# A nanobody against a Bacillota recombinase

The target was a recombinase from Bacillota, possibly just one domain of the protein. Its site combined a helical face with neighbouring strands and loops, and mixed hydrophobic side chains with many glutamates.

Target sequence: MFYKAFVEAYNAVVEKNEHFRTKWKEELESDDVLIKVTAKRFIGIFKDATIIEEFDVVLFFKVVEKIIALNEGFLIVSLLDGTEIEIE

Starting nanobody sequence: EVQLVESGGGLVEAGGSLRLSCVASGLIFSKYSMAWFRQVPGQEREFVSHIDNFDGSTYYADSVKGRFTISRDNAKNAMYLQMNELKPDDTAVYYCAATSVILDHPDKPVLYSFWGQGTQVTVSS

Modelled complex:
Amino acid sequence: MFYKAFVEAYNAVVEKNEHFRTKWKEELESDDVLIKVTAKRFIGIFKDATIIEEFDVVLFFKVVEKIIALNEGFLIVSLLDGTEIEIE
Amino acid sequence: EVQLVESGGGLVEAGGSLRLSCVASGLIFSKYSMAWFRQVPGQEREFVSHIDNFDGSTYYADSVKGRFTISRDNAKNAMYLQMNELKPDDTAVYYCAATSVILDHPDKPVLYSFWGQGTQVTVSS
């Protein structure tokens, strides 16, 4: 369950690459050092990224903060950069 | 503190029109998807419409398609609902909702983090 949720969330970021690169580049100008460092890391991770088909434990720990289970069977994948993605 | 404030509700005759507004504060508006829900006392909140923050894609409940139009203006931190050809069945309290979650199911209230207090729309026959 969580393995597939990560794969779907990761691929959603890869597929929306232009949006996320814009987000992270803006965050490089933040007054918050943690926001800047995280943005730089995510730019690097996703720079040449392609979609994945199977769970990658190393990649999971590089990007995921937590996975939240909601009522009605929804999952939210929360990434270290603050991005949140619905998975069912 | 995040606040969503609806306005534009009122009493209107069937076949008429209303335009609802939702003004947001305390958040970076361009990072949020926005939606309208409505509720009749004693019933669950019903999805009306959604507009995402990526490309402005819109979604509508079948009951309002063709009659209602959702829009947003990021410069004004505002979202709007143009309601045309109103029917008595559209009578409800209309709520503005916001989420930063990237959604597949925009019609599910549990996925929205912030809510307004609502504005009453009453359609007389």
């Amino acid at each position: 369950m969580f393995y597939k949720a990560f794969v779907e969330a990761y691929n959603a970021v890869v597929e929306k690459n232009e949006h996320f690169r814009t987000k992270w580049k803006e965050e490089l100008e933040s007054d918050d050092v943690l926001i800047k460092v995280t943005a730089k890391r995510f730019i690097g991770i996703f720079k040449d990224a392609t979609i994945i088909e199977e769970f990658d434990v190393v990649l999971f720990f590089k990007v995921v903060e937590k996975i939240i289970a909601l009522n009605e069977g929804f999952l939210i994948v929360s990434l270290l950069d603050g991005t949140e993605i619905e998975i069912e | 503190e995040v606040q969503l404030v609806e306005s534009g509700g009122g009493l209107v005759e069937a076949g008429g029109s209303l335009r609802l507004s939702c003004v947001a504060s305390g958040l970076i508006f361009s990072k949020y998807s926005m939606a309208w829900f409505r509720q009749v006392p004693g019933q669950e909140r019903e999805f009306v419409s959604h507009i995402d923050n990526f490309d402005g894609s819109t979604y509508y409940a079948d009951s309002v398609k063709g009659r209602f139009t959702i829009s947003r203006d990021n410069a004004k931190n505002a979202m709007y609902l143009q309601m045309n050809e109103l029917k008595p069945d559209d009578t409800a309290v209309y709520y503005c909702a916001a989420t930063s979650v990237i959604l597949d199911h925009p019609d599910k209230p549990v996925l929205y983090s912030f809510w307004g207090q609502g504005t009453q729309v009453t359609v007389s026959s």

Residues are numbered sequentially along each chain, without an antibody numbering scheme. All structures and all shifts in binding came from computation, and none was checked by experiment. Each step altered the parent, meaning the best design up to that point.

## CDR3 along the target strand

Step 1 combined S100Y and D104G in the binder's CDR3, and the predicted effect was strongly negative. In the parent, S100 hydrogen-bonded to target E84, and D104 made a backbone hydrogen bond to target E86. The variant could not be placed reliably. A bulky tyrosine or a more flexible backbone might have disturbed the loop, but the pairing hid which mattered.

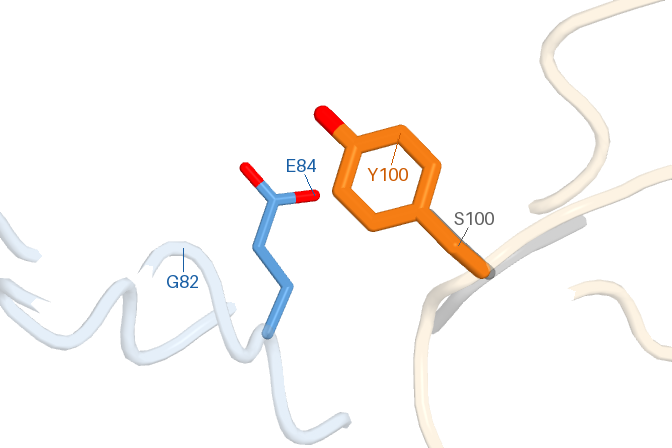
S100Y near target G82 and E84, with the old side chain gray, the new one orange and target residues blue. Each close-up shows one of several predicted models, with close polar atoms joined by dashes; the text counts only contacts that most of the models share.

In step 2, L103V made no appreciable difference in silico. Both leucine and valine only grazed target E86, so shortening this CDR3 side chain probably gave up little. The parent was kept.

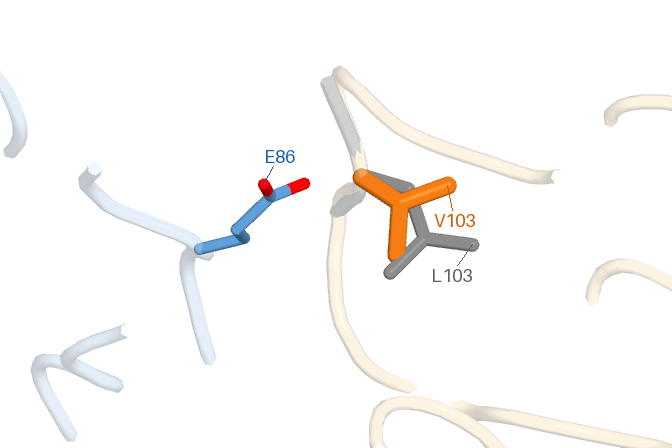
L103V beside target E86.

I102L, in step 3, was also level with the parent by the score. Binder I102 lay against target F20 and I85 and formed backbone-to-backbone hydrogen bonds with E84 and E86. Leucine preserved all of this and reached K16 too. The hydrophobic spot between helix and strand apparently accepted either isomer, and isoleucine stayed.

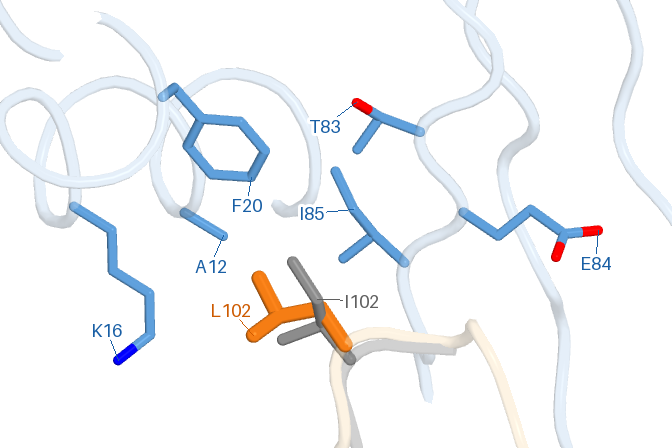
I102L among target A12, K16, F20, T83, E84 and I85.

Step 4 paired L103F with L111V in CDR3 and gave a far poorer predicted binder. L103 had been marginal to the interface, whereas L111 had rested against target F74 and E86. No dependable pose emerged. Valine may have been too short to maintain that packing, or phenylalanine too large, but neither change was tested alone.

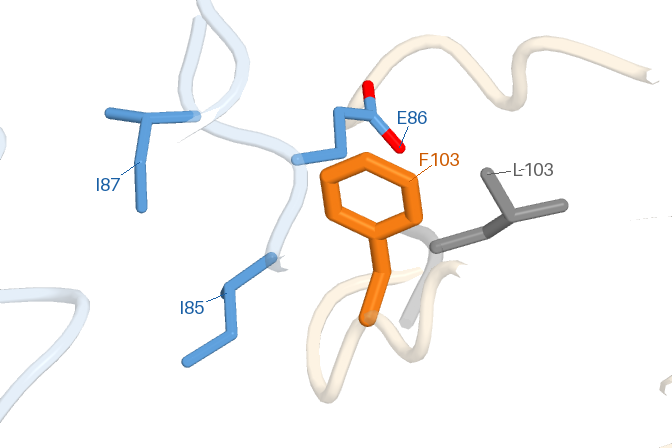
L103F, with the variant overlaid on the earlier design's pose, near target I85, E86 and I87.

With S100H and I102R, the step 5 variant underperformed badly in silico. The changes replaced the serine bonded to target E84 and the isoleucine seated against F20 and I85, and the resulting complex was uncertain. A charged arginine would plausibly suit that hydrophobic spot poorly, although the larger histidine could also have contributed.

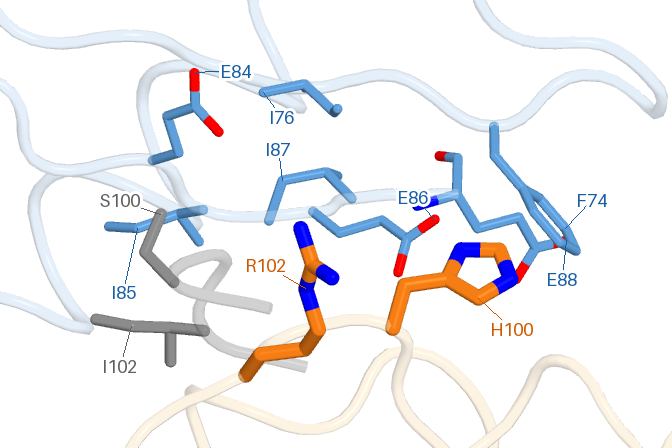
I102R and S100H, shown with target F74, I76, E84, I85, E86, I87 and E88.

Step 6 tried S100G, whose predicted effect was neutral. Serine's hydrogen bond to target E84 gave way to a faint contact, suggesting that the bond was worth little. The parent kept its serine.

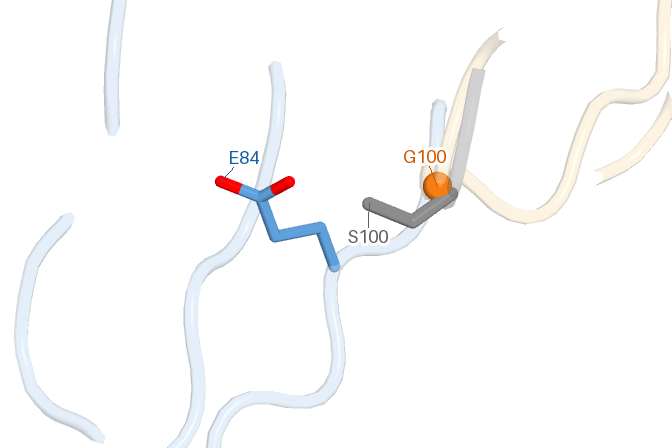
S100G next to target E84.

D104Q, in step 7, likewise left the prediction about where it was. Glutamine retained the backbone hydrogen bond to target E86 and added packing against it, while binder S100 lost its bond to E84. Removing a negative charge near glutamates brought no net benefit here, and the change was not adopted.

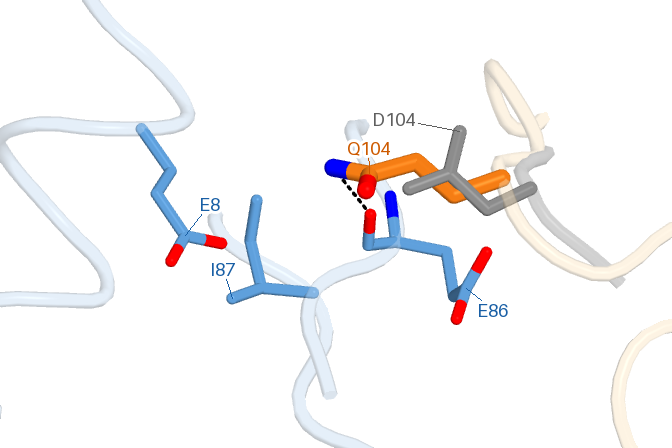
D104Q with target E8, E86 and I87.

## The helical face and the hydrophobic spot beside it

Step 8 brought together F54L in CDR2 and I102F in CDR3, and was inferior by the score. Binder F54 had leaned against the target helix at K16 and H19, while I102 had sat against F20 and I85. The variant's placement was unreliable. Losing an aromatic face at one position or crowding the other could each account for the result.

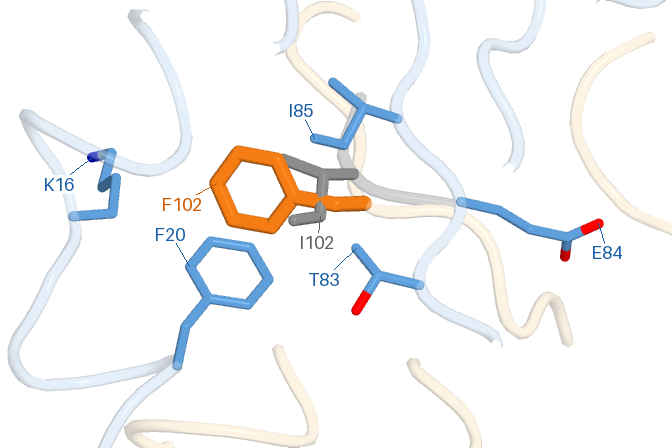
I102F near target K16, F20, T83, E84 and I85.

## CDR3 among the glutamates

In step 9, V101E alone had a large negative predicted effect. Binder V101 had nestled against target I76, E84, I85 and E86, and no credible pose was found with glutamate there. A carboxylate was probably both repelled by the two target glutamates and ill suited to the isoleucines.

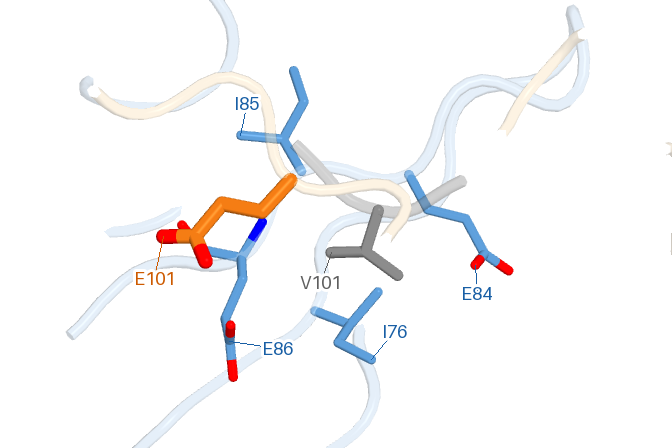
V101E facing target I76, E84, I85 and E86.

Step 10, H105V, produced a poorer predicted binder. Binder H105 had contacted target F74, E86 and E88, hydrogen-bonding to both glutamates and also to E86 through its backbone. The valine variant's pose was uncertain. Valine has neither a flat ring nor side-chain hydrogen-bonding groups, so it likely could not serve this mixed aromatic and acidic patch.

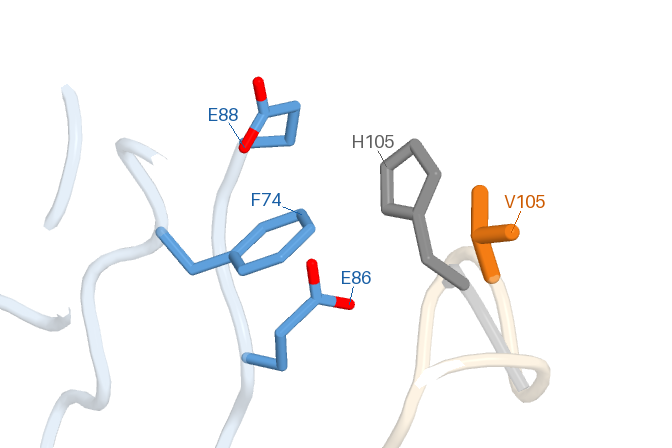
H105V with target F74, E86 and E88.

I102P underperformed in silico in step 11, and no trustworthy complex was modelled. Proline lacks the amide hydrogen needed to donate a backbone hydrogen bond, and it restricts the chain's shape. It probably disrupted the pairing with target E84 and E86 that isoleucine and leucine had both supported.

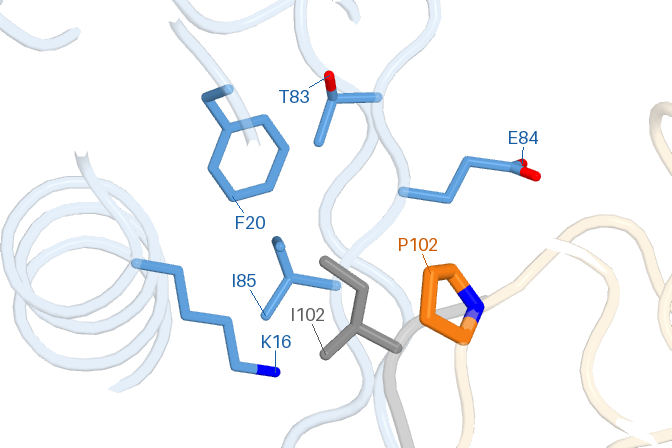
I102P amid target K16, F20, T83, E84 and I85.

Step 12 made D104H, which outperformed the parent in silico and was carried forward. Histidine kept the backbone hydrogen bond to target E86 and added packing against that residue. Glutamine had done the same without benefit, so neither the packing nor the removal of aspartate's charge fully explained the gain. The imidazole ring may simply have fitted the acidic surroundings better.

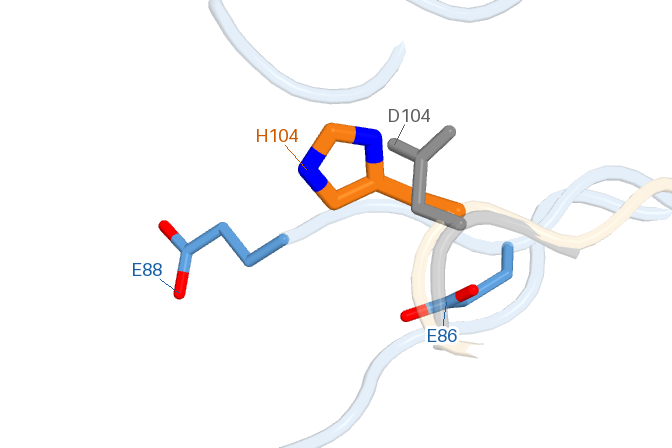
D104H beside target E86 and E88.

In step 13, S100T was inferior by the score to the new parent. Serine by now only brushed target E84, as did threonine, so the contacts did not explain the loss. Since glycine had been tolerated, there may have been little room in the loop for a branched side chain.

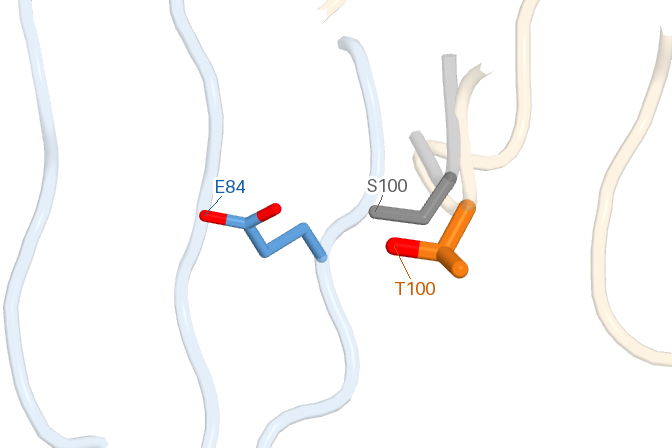
S100T near target E84.

Step 14 combined L103M and K108G in CDR3, with a strongly negative predicted effect. L103 had scarcely reached target E86, but K108 had lain against F74. The variant could not be positioned with confidence. Glycine would remove that side-chain contact and might loosen the loop, though methionine's share remained unknown.

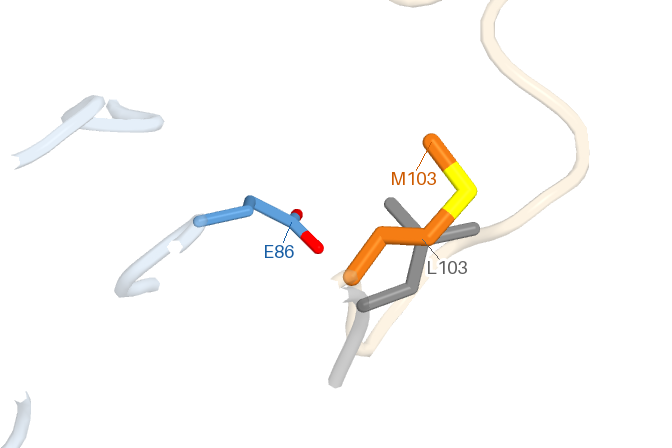
L103M by target E86.

## CDR1 and the target helix

K31R, in step 15, gave a better predicted binder and became the parent. The CDR1 lysine had made no consistent contact with the target. Arginine lay against target K23 and formed salt bridges with E26 and E27, although binder V101 lost contact with I76. Both side chains are positive, so the gain probably came from arginine's longer reach and broad guanidinium group.

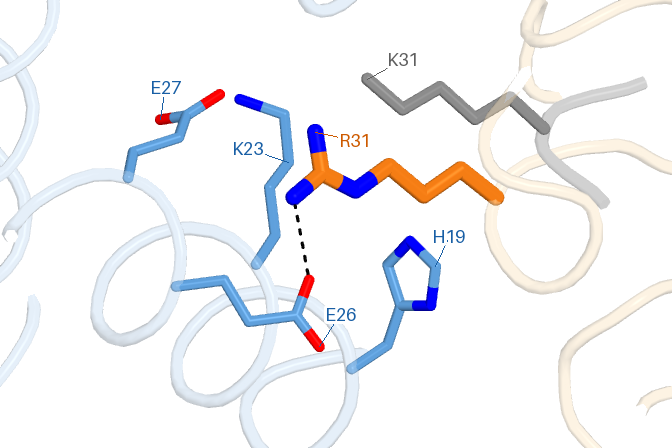
K31R with target H19, K23, E26 and E27.

## Packing around target H19 and F74

Step 16 joined N53V in CDR2 with V110L in CDR3; the predicted effect was positive, and both were kept. N53 had hardly met target H19, whereas valine settled against it, and the neighbouring binder F54 gained contact with F20. V110 had touched only target F74, while the longer leucine also reached L70 and N71. Fuller nonpolar packing plausibly helped, but the gain could not be assigned to either change.

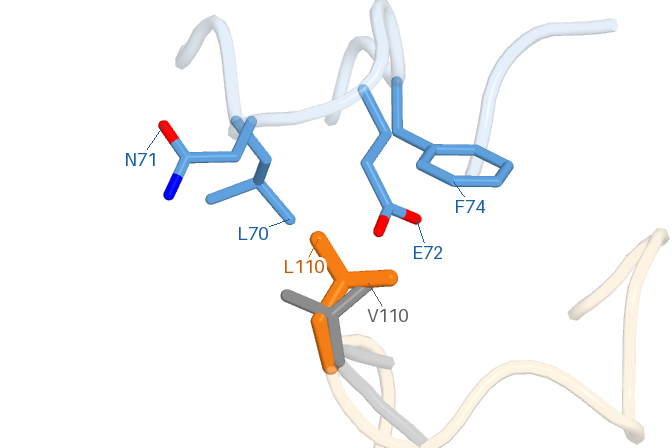
V110L among target L70, N71, E72 and F74.

## The complete interface

The best design overall carried K31R, N53V, D104H and V110L. It was a far better predicted binder than the starting nanobody, and its interface was modelled with confidence. In this model, binder H104 also hydrogen-bonded to target E8 and E88, while H105 no longer contacted E88.

Final nanobody sequence: EVQLVESGGGLVEAGGSLRLSCVASGLIFSRYSMAWFRQVPGQEREFVSHIDVFDGSTYYADSVKGRFTISRDNAKNAMYLQMNELKPDDTAVYYCAATSVILHHPDKPLLYSFWGQGTQVTVSS

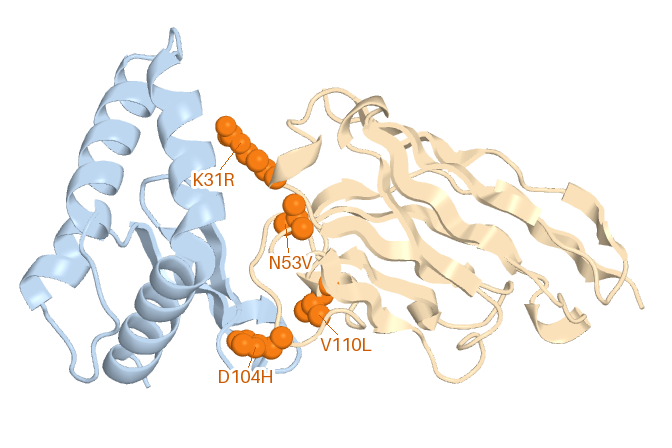
The whole final complex, with the target pale blue, the binder pale orange and side chains that differ from the start as orange spheres.

## What this target wants from a binder

The predictions favored a CDR3 that paired its backbone with target E84 and E86, with valine at binder position 101 and isoleucine or leucine at 102, against F20 and I85. They favored histidines at 104 and 105 among the glutamates, and arginine at 31 to reach E26 and E27. The best model also had V53 and F54 against the helix, and K108 and L110 against F74, although these positions were changed only in pairs. Position 100 did best with serine or glycine, and 103 accepted leucine or valine.

The predictions argued against glutamate at 101, proline at 102, valine at 105 and threonine at 100. Larger residues at 100, 102 or 103, glycine at 104 or 108, and shorter side chains at 54 or 111 appeared only in unfavorable pairs, which made them grounds for caution rather than individually established liabilities.